Minibinder designs against a GAF domain-containing protein

The target is a GAF domain-containing protein from Lactobacillaceae.

Target sequence: MTLAENANQRNYQHLVDQLYQTSDFDFVGVALQANQAPHQITWQYVAGNRGEQFRKIILRSGIGIAGLVVRTGKPFWNNALQNATYTDVLYTPIAQAECLTSAAAIPIVTTEFRLVTGVLLAGYRSTQTVSDQTISRLSHYLATF

Starting binder: SNMSEEELRELAQDFFDEYGKYYEEDPIKFYMFAYEVFRKMGLSLEQIEIVFDFLDEFIEANQ

In silico complex, binder last:
Amino acid sequence: MTLAENANQRNYQHLVDQLYQTSDFDFVGVALQANQAPHQITWQYVAGNRGEQFRKIILRSGIGIAGLVVRTGKPFWNNALQNATYTDVLYTPIAQAECLTSAAAIPIVTTEFRLVTGVLLAGYRSTQTVSDQTISRLSHYLATF
Amino acid sequence: SNMSEEELRELAQDFFDEYGKYYEEDPIKFYMFAYEVFRKMGLSLEQIEIVFDFLDEFIEANQ
Repeated sequence: MTLAENANQRNYQHLVDQLYQTSDFDFVGVALQANQAPHQITWQYVAGNRGEQFRKIILRSGIGIAGLVVRTGKPFWNNALQNATYTDVLYTPIAQAECLTSAAAIPIVTTEFRLVTGVLLAGYRSTQTVSDQTISRLSHYLATF
Repeated sequence: SNMSEEELRELAQDFFDEYGKYYEEDPIKFYMFAYEVFRKMGLSLEQIEIVFDFLDEFIEANQ
């Protein structure tokens, strides 16, 4: 692991821990896209997780919440992740692994090249909802961390 | 399923020809709709990933 990769690993774990500790989110995670082919997207840093199943999730661009955000560079949120009919339109393994009813996710973008390299996701297991305001909150947090 | 990579490319091309114009309007909705269409056609997650790789190519070529 390079010095840059090691420093990013340290920073992202602190990022998820601090957000989790200072918010009411039930789960916070960072997924990263590998630089090496086949450029898999995996959950590398989490806080508030109930188990280790998130480690088995392997996504590609466009697949799942993290894959959608990486492919499009656009934020995503939804408040009905446990609705059975939702599986028709979105693959949601992180929500199933962590029992999330709602989640908001934003792209992590490098400042030098405007390249999407990952995703910051936060979610609830309760009836609490997310919205564009949640997206703005996450964006501000990521920008000032 | 039994679909070849070339057949998956043809599905991606057909989808892009009909719906590609909506990508710029709402990229999230575009891929969610694509996912719905291909799941209902019986494609596996692995096959949809391949179709999406072709869609990425077509989108990039059209920009």

All structures here are modeled, and every statement about binding is a prediction drawn from them rather than a measurement.

1. According to the structural model, changing the binder's methionine 32 to glutamine decreases binding relative to the starting design, which serves as the reference. Met32, in helix 2, lies against the target's Leu68, Tyr86 and Val89, whereas glutamine keeps only Leu68. The binder's Tyr35 also trades target Leu90 for Ile63. Reduced coverage of this hydrophobic patch may explain the result, and the substitution is set aside.

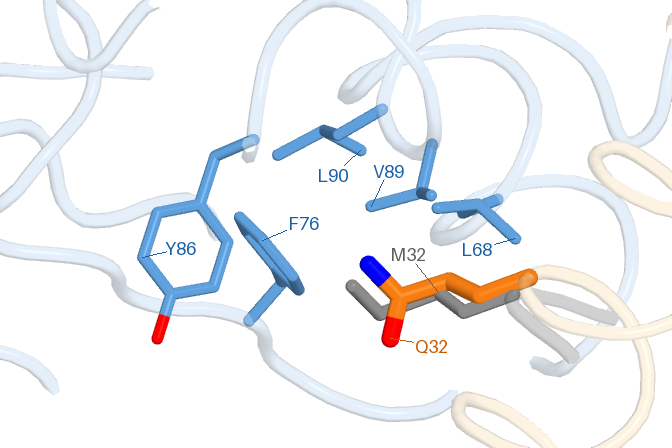
Methionine 32 to glutamine near target Leu68, Tyr86 and Val89, with the old side chain gray, the new one orange and target residues blue. Here and below, any dashes link polar atoms that lie close in one sampled model; the text follows the consensus of the predictions, so the two can differ.

2. Predicted binding after changing tyrosine 31 to glutamate: sharply reduced. In the reference, this helix 2 ring rests against the target's Arg71 and Thr72. The mutant cannot be placed reliably on the target, so its contacts are unknown. Although glutamate could in principle pair with arginine, the position seems to need the broad surface of a ring. Tyr31 stays.

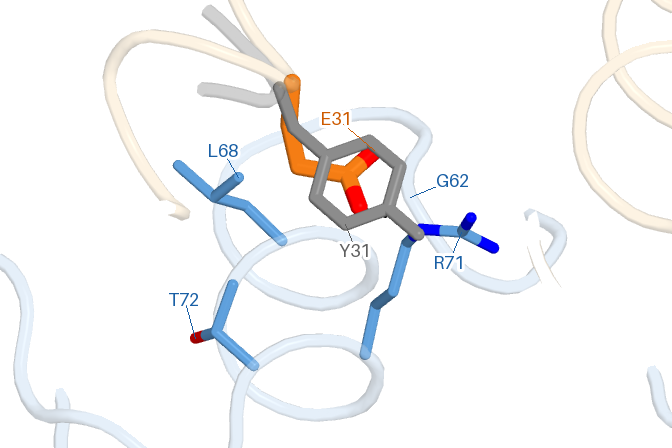
Tyrosine 31 to glutamate, with target Arg71 and Thr72.

3. If tyrosine 35 is changed to isoleucine, binding is expected to fall steeply. Tyr35 extends from helix 2 across the target's Asp88, Val89, Leu90 and Tyr91. Isoleucine only grazes target Gly62, Ile63 and Val89, and the binder's Ile48 loses its contact with Ile63. A short, branched side chain probably cannot fill the space that the ring occupies, so the reference stands.

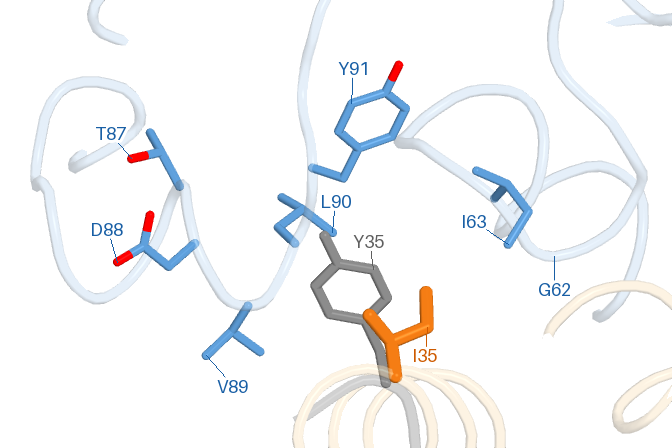
Tyrosine 35 to isoleucine, with target Gly62, Ile63 and the stretch from Thr87 to Tyr91.

4. Tyrosine 35 to phenylalanine plus glutamine 47 to glutamate, against the reference: about equivalent in predicted binding. Phe35 keeps the target's Tyr91 and picks up Ile63, while leaving Asp88, Val89 and Leu90. The binder's Met32 shifts from target Tyr86 to Leu90. Position 47, in helix 3, makes no lasting target contact as either residue. The two substitutions could each be neutral or could offset one another, and neither is carried forward.

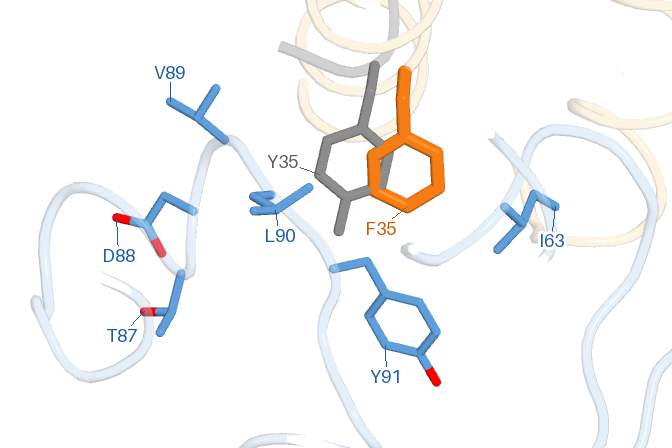
Tyrosine 35 to phenylalanine, with target Ile63 and the stretch from Thr87 to Tyr91.

5. According to the structural model, methionine 32 to glutamine together with glutamate 36 to proline increases binding. Gln32 meets the target's Leu68 and Leu90 in place of Leu68, Tyr86 and Val89. Pro36, also in helix 2, keeps target Val89 but lacks the glutamate's contact with Asp88. Elsewhere, the binder's Tyr35 and Leu45 both gain target Ile63, and its Glu46 gains Arg60. Tyr35 lets go of Val89 and Leu90, and Leu45 of Tyr91.

Since Gln32 alone is unfavorable in mutant 1, the gain appears to depend on proline, by itself or in partnership with glutamine. Proline removes a negative charge beside target Asp88, and it may also bend the helix enough to reseat the binder. This mutant becomes the reference.

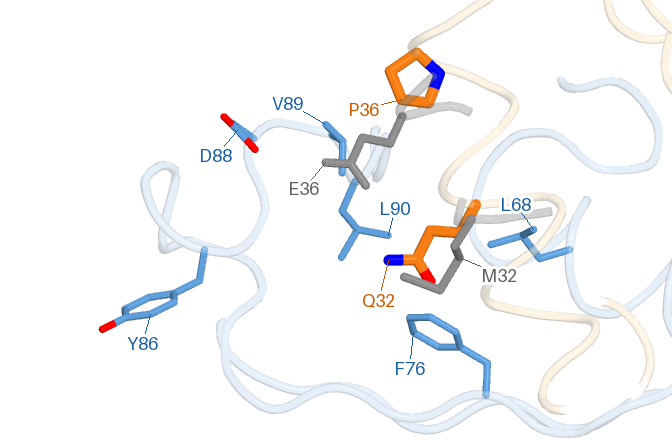
Methionine 32 to glutamine and glutamate 36 to proline, with target Leu68, Tyr86, Asp88, Val89 and Leu90.

6. Modeled binding after changing aspartate 53 to glutamate: greatly reduced. In the new reference, Asp53 in helix 3 forms a salt bridge with the target's Arg71. Glutamate carries the same charge yet makes only marginal contact with that arginine, and the binder's Glu46 loses target Arg60. The extra methylene likely moves the carboxylate out of position. Asp53 is retained.

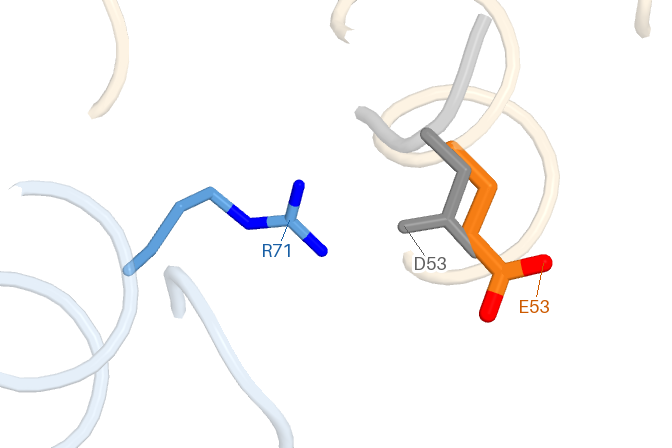
Aspartate 53 to glutamate, with target Arg71.

7. If tyrosine 31 is changed to glutamine, predicted binding drops a long way. The ring that lies against the target's Arg71 and Thr72 is gone, and the model finds no dependable arrangement for the complex. Because a neutral amide fares poorly too, charge alone is unlikely to explain mutant 2. Loss of the ring fits both results, and the reference is unchanged.

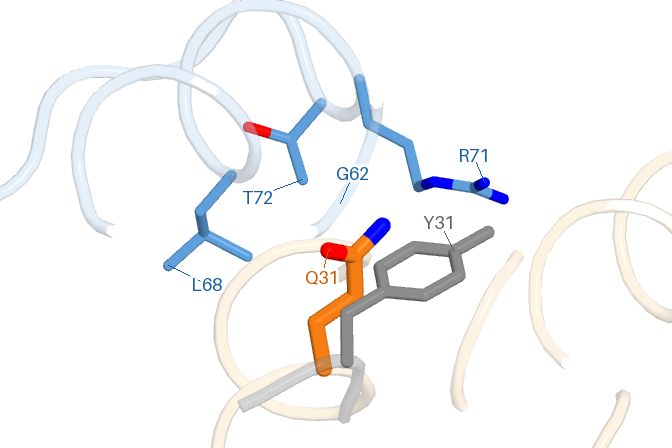
Tyrosine 31 to glutamine, with target Arg71 and Thr72.

8. Tyrosine 35 to phenylalanine, against the reference: stronger in predicted binding. Both rings contact the target's Ile63 and Tyr91, so the contacts alone do not explain the gain. Removing the hydroxyl may spare the cost of burying a polar group in largely nonpolar surroundings. Mutant 4 shows no such gain, but it has Met32, Glu36 and Glu47, so the benefit may depend on the rest of the binder. Phe35 joins the reference.

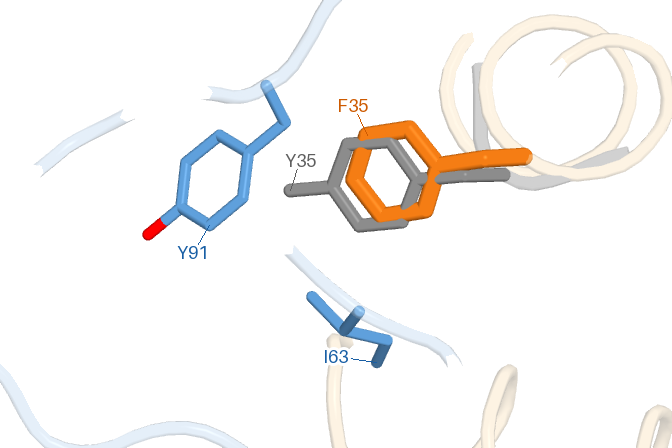
Tyrosine 35 to phenylalanine, with target Ile63 and Tyr91.

9. According to the structural model, phenylalanine 35 to methionine greatly decreases binding. Methionine reaches the same target residues, Ile63 and Tyr91, so no lost partner accounts for this. Taken with the isoleucine of mutant 3, the result suggests that being hydrophobic is insufficient here and that a flat, rigid ring fits best. Phe35 stays.

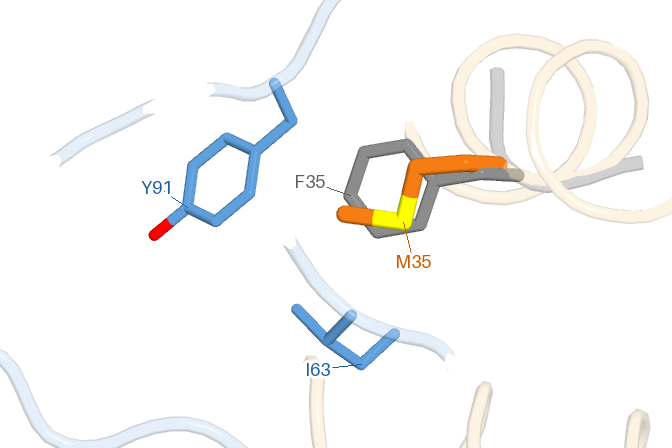
Phenylalanine 35 to methionine, with target Ile63 and Tyr91.

10. Predicted binding after changing proline 36 to glutamate: markedly reduced. This restores the starting residue and isolates the value of proline alongside Gln32 and Phe35. Both residues touch the target's Val89, which leaves the difference unexplained by contacts. Backbone shape or an unwelcome charge near target Asp88 remains a plausible cause. Pro36 is kept.

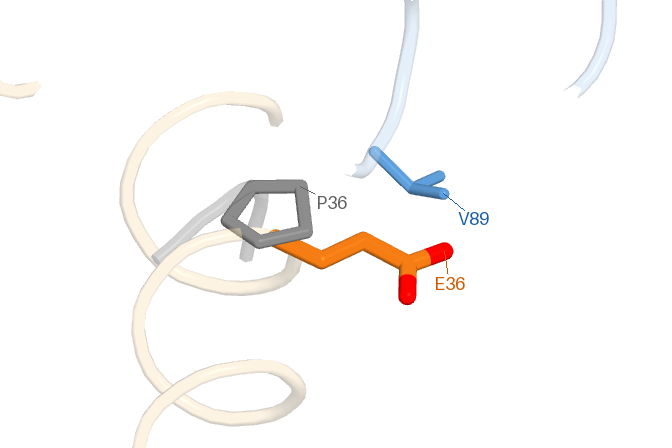
Proline 36 to glutamate, with target Val89.

11. If aspartate 53 is changed to alanine, binding is predicted to go down substantially. Alanine cannot form the salt bridge and scarcely reaches the target's Arg71, while the binder's Ile48 loses target Ile63. Read with mutant 6, this implies that the position needs both a negative charge and the particular length of aspartate. The reference holds.

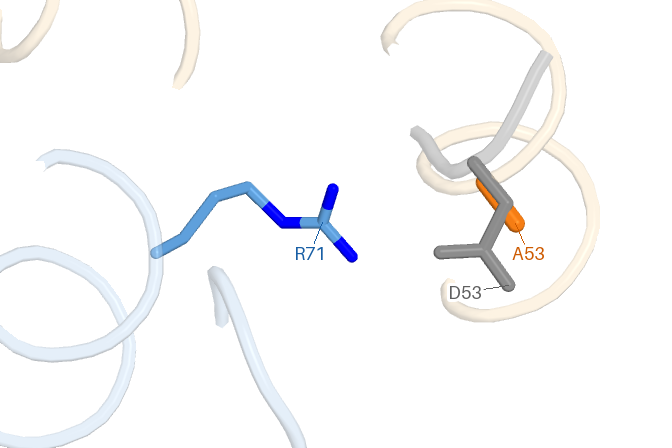
Aspartate 53 to alanine, with target Arg71.

12. Tyrosine 31 to phenylalanine, against the reference: roughly equivalent in modeled binding. Phenylalanine preserves the contacts with the target's Arg71 and Thr72. The hydroxyl therefore seems dispensable, with the ring doing the work, as suits a position next to the flat guanidinium group and long chain of an arginine. With no clear gain, the reference keeps Tyr31.

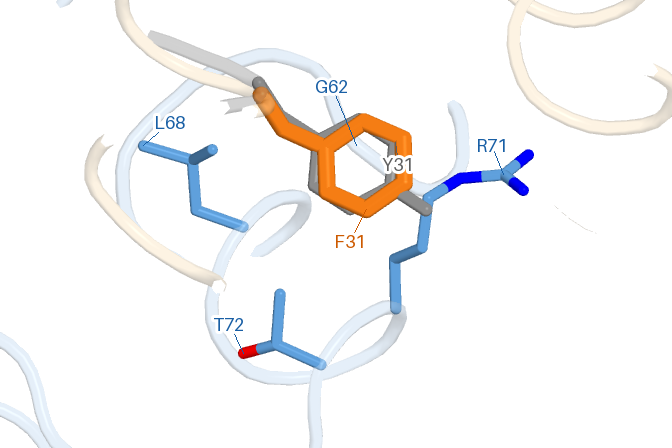
Tyrosine 31 to phenylalanine, with target Arg71 and Thr72.

13. According to the structural model, isoleucine 48 to lysine severely decreases binding. Ile48, in helix 3, makes a hydrophobic contact with the target's Ile63, and with lysine no trustworthy binding pose emerges. Lysine would bring a charge to a nonpolar contact, on a target loop that already carries the positive Arg60, and either feature could be responsible. Ile48 is retained.

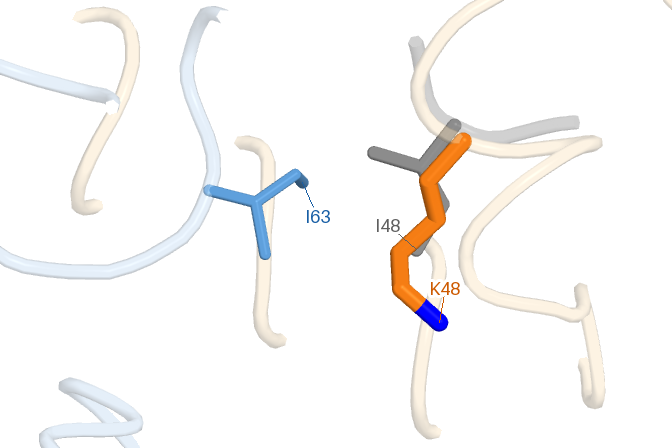
Isoleucine 48 to lysine, with target Ile63.

14. Computed binding after changing glutamine 32 to asparagine: much reduced. Gln32 touches the target's Leu68 and Leu90, while asparagine, one methylene shorter, reaches only Leu68. Methionine and glutamine each serve here in some background, so length may matter, and asparagine is also less suited to a helix. Gln32 stays.

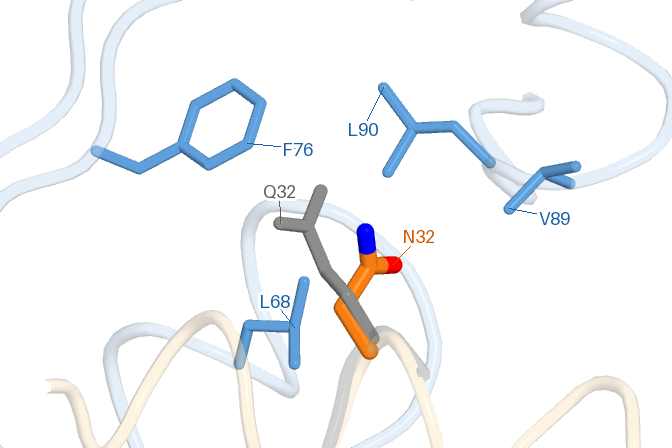
Glutamine 32 to asparagine, with target Leu68, Val89 and Leu90.

15. If phenylalanine 52 is changed to asparagine, binding is expected to decline heavily. Phe52, in helix 3, sits against the target's Gly62 and Arg71 and makes a backbone hydrogen bond to Arg71. Asparagine keeps the hydrogen bond but loses the packing, which points to the ring as the important part. Glycine has no side chain, leaving room that a large flat group can cover. The substitution is dropped.

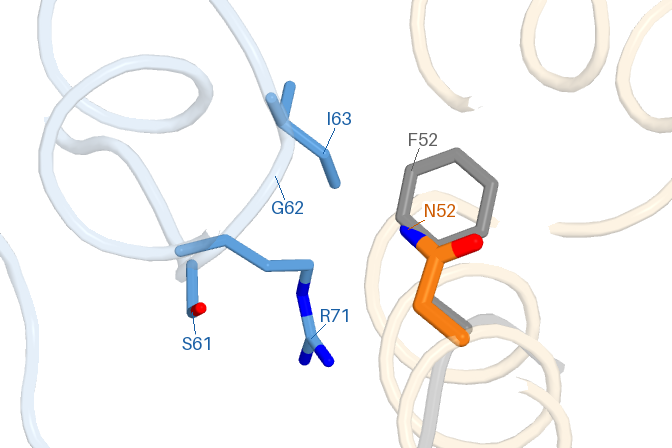
Phenylalanine 52 to asparagine, with target Gly62, Ile63 and Arg71.

16. Proline 27 to leucine plus aspartate 53 to tyrosine, against the reference: far weaker in predicted binding. In the reference, Pro27 in helix 2 touches the target's Thr72, and Asp53 pairs with its Arg71. The mutant's placement is too uncertain to read contacts from. Losing Asp53 could be enough, given mutants 6 and 11, so the effect of Leu27 remains unknown. Neither substitution is kept.

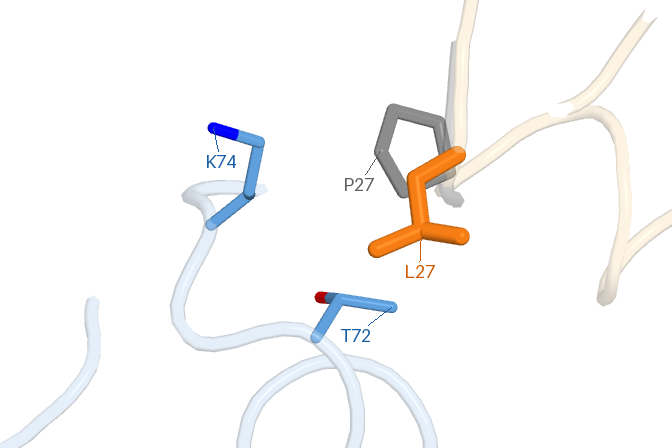
Proline 27 to leucine, with target Thr72 and Lys74.

17. According to the structural model, leucine 45 to glutamate increases binding. Leu45, in helix 3, contacts the target's Ile63. Glutamate preserves that contact and adds a hydrogen bond to target Tyr91. Its methylenes can presumably stand in for leucine while its carboxylate accepts a bond from the tyrosine hydroxyl. Glu45 enters the reference.

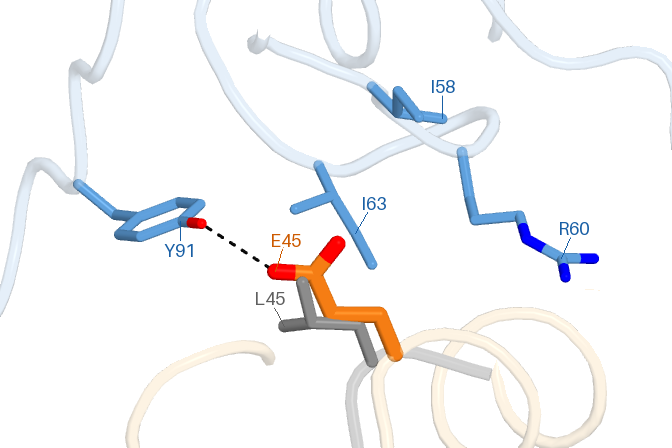
Leucine 45 to glutamate, with target Arg60, Ile63 and Tyr91.

18. Predicted binding after changing tyrosine 31 to leucine and glutamate 49 to aspartate: strongly reduced. In the reference, Tyr31 covers the target's Arg71 and Thr72, and Glu49 in helix 3 lies along target Arg60 and forms a salt bridge with it. The model gives no credible pose for the mutant. Leucine lacks the ring that position 31 seems to need, and aspartate may be too short to reach Arg60, but their effects cannot be separated. The reference is unchanged.

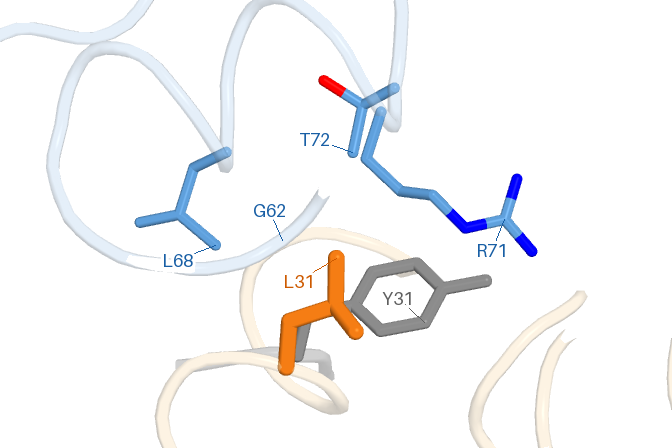
Tyrosine 31 to leucine, with target Leu68, Arg71 and Thr72.

The best design overall is mutant 17, which carries methionine 32 to glutamine, tyrosine 35 to phenylalanine, glutamate 36 to proline and leucine 45 to glutamate. It is predicted to bind far better than the starting design, and its interface is modeled with confidence.

Final binder: SNMSEEELRELAQDFFDEYGKYYEEDPIKFYQFAFPVFRKMGLSEEQIEIVFDFLDEFIEANQ

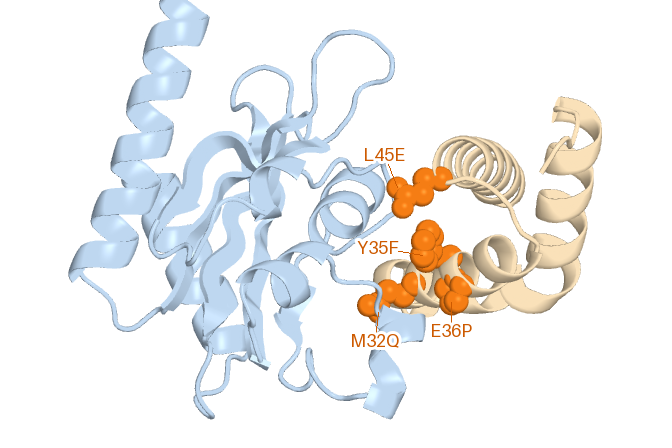
The final complex, with the target pale blue, the binder pale orange and the side chains that differ from the start as orange spheres.

For this target, the predictions favor aromatic rings at three binder positions. Position 31 takes tyrosine or phenylalanine against the target's Arg71 and Thr72, position 35 prefers phenylalanine against its Ile63 and Tyr91, and position 52 needs its ring over Gly62 and Arg71. The binder's Ile48 adds nonpolar contact with target Ile63. Its Pro27 and Ile28 lie against target Thr72, with Ile28 also reaching Leu68 and Lys74, though neither is tested alone.

The predictions also favor well-placed acids along helix 3. The binder's Asp53 and Asp56 form salt bridges with target Arg71, its Glu49 pairs with target Arg60 with Glu46 alongside, and its Glu45 hydrogen-bonds to target Tyr91. Of these, only positions 45 and 53 are tested individually. In helix 2, Gln32 against target Leu68 is favored in company with Pro36, even though the proline has no steady target contact in the final model.

The changes to avoid, on these predictions, are non-aromatic residues at binder positions 31, 35 and 52, lysine at 48, asparagine at 32, a return to glutamate at 36, and any replacement of Asp53 tried here, including the seemingly conservative glutamate.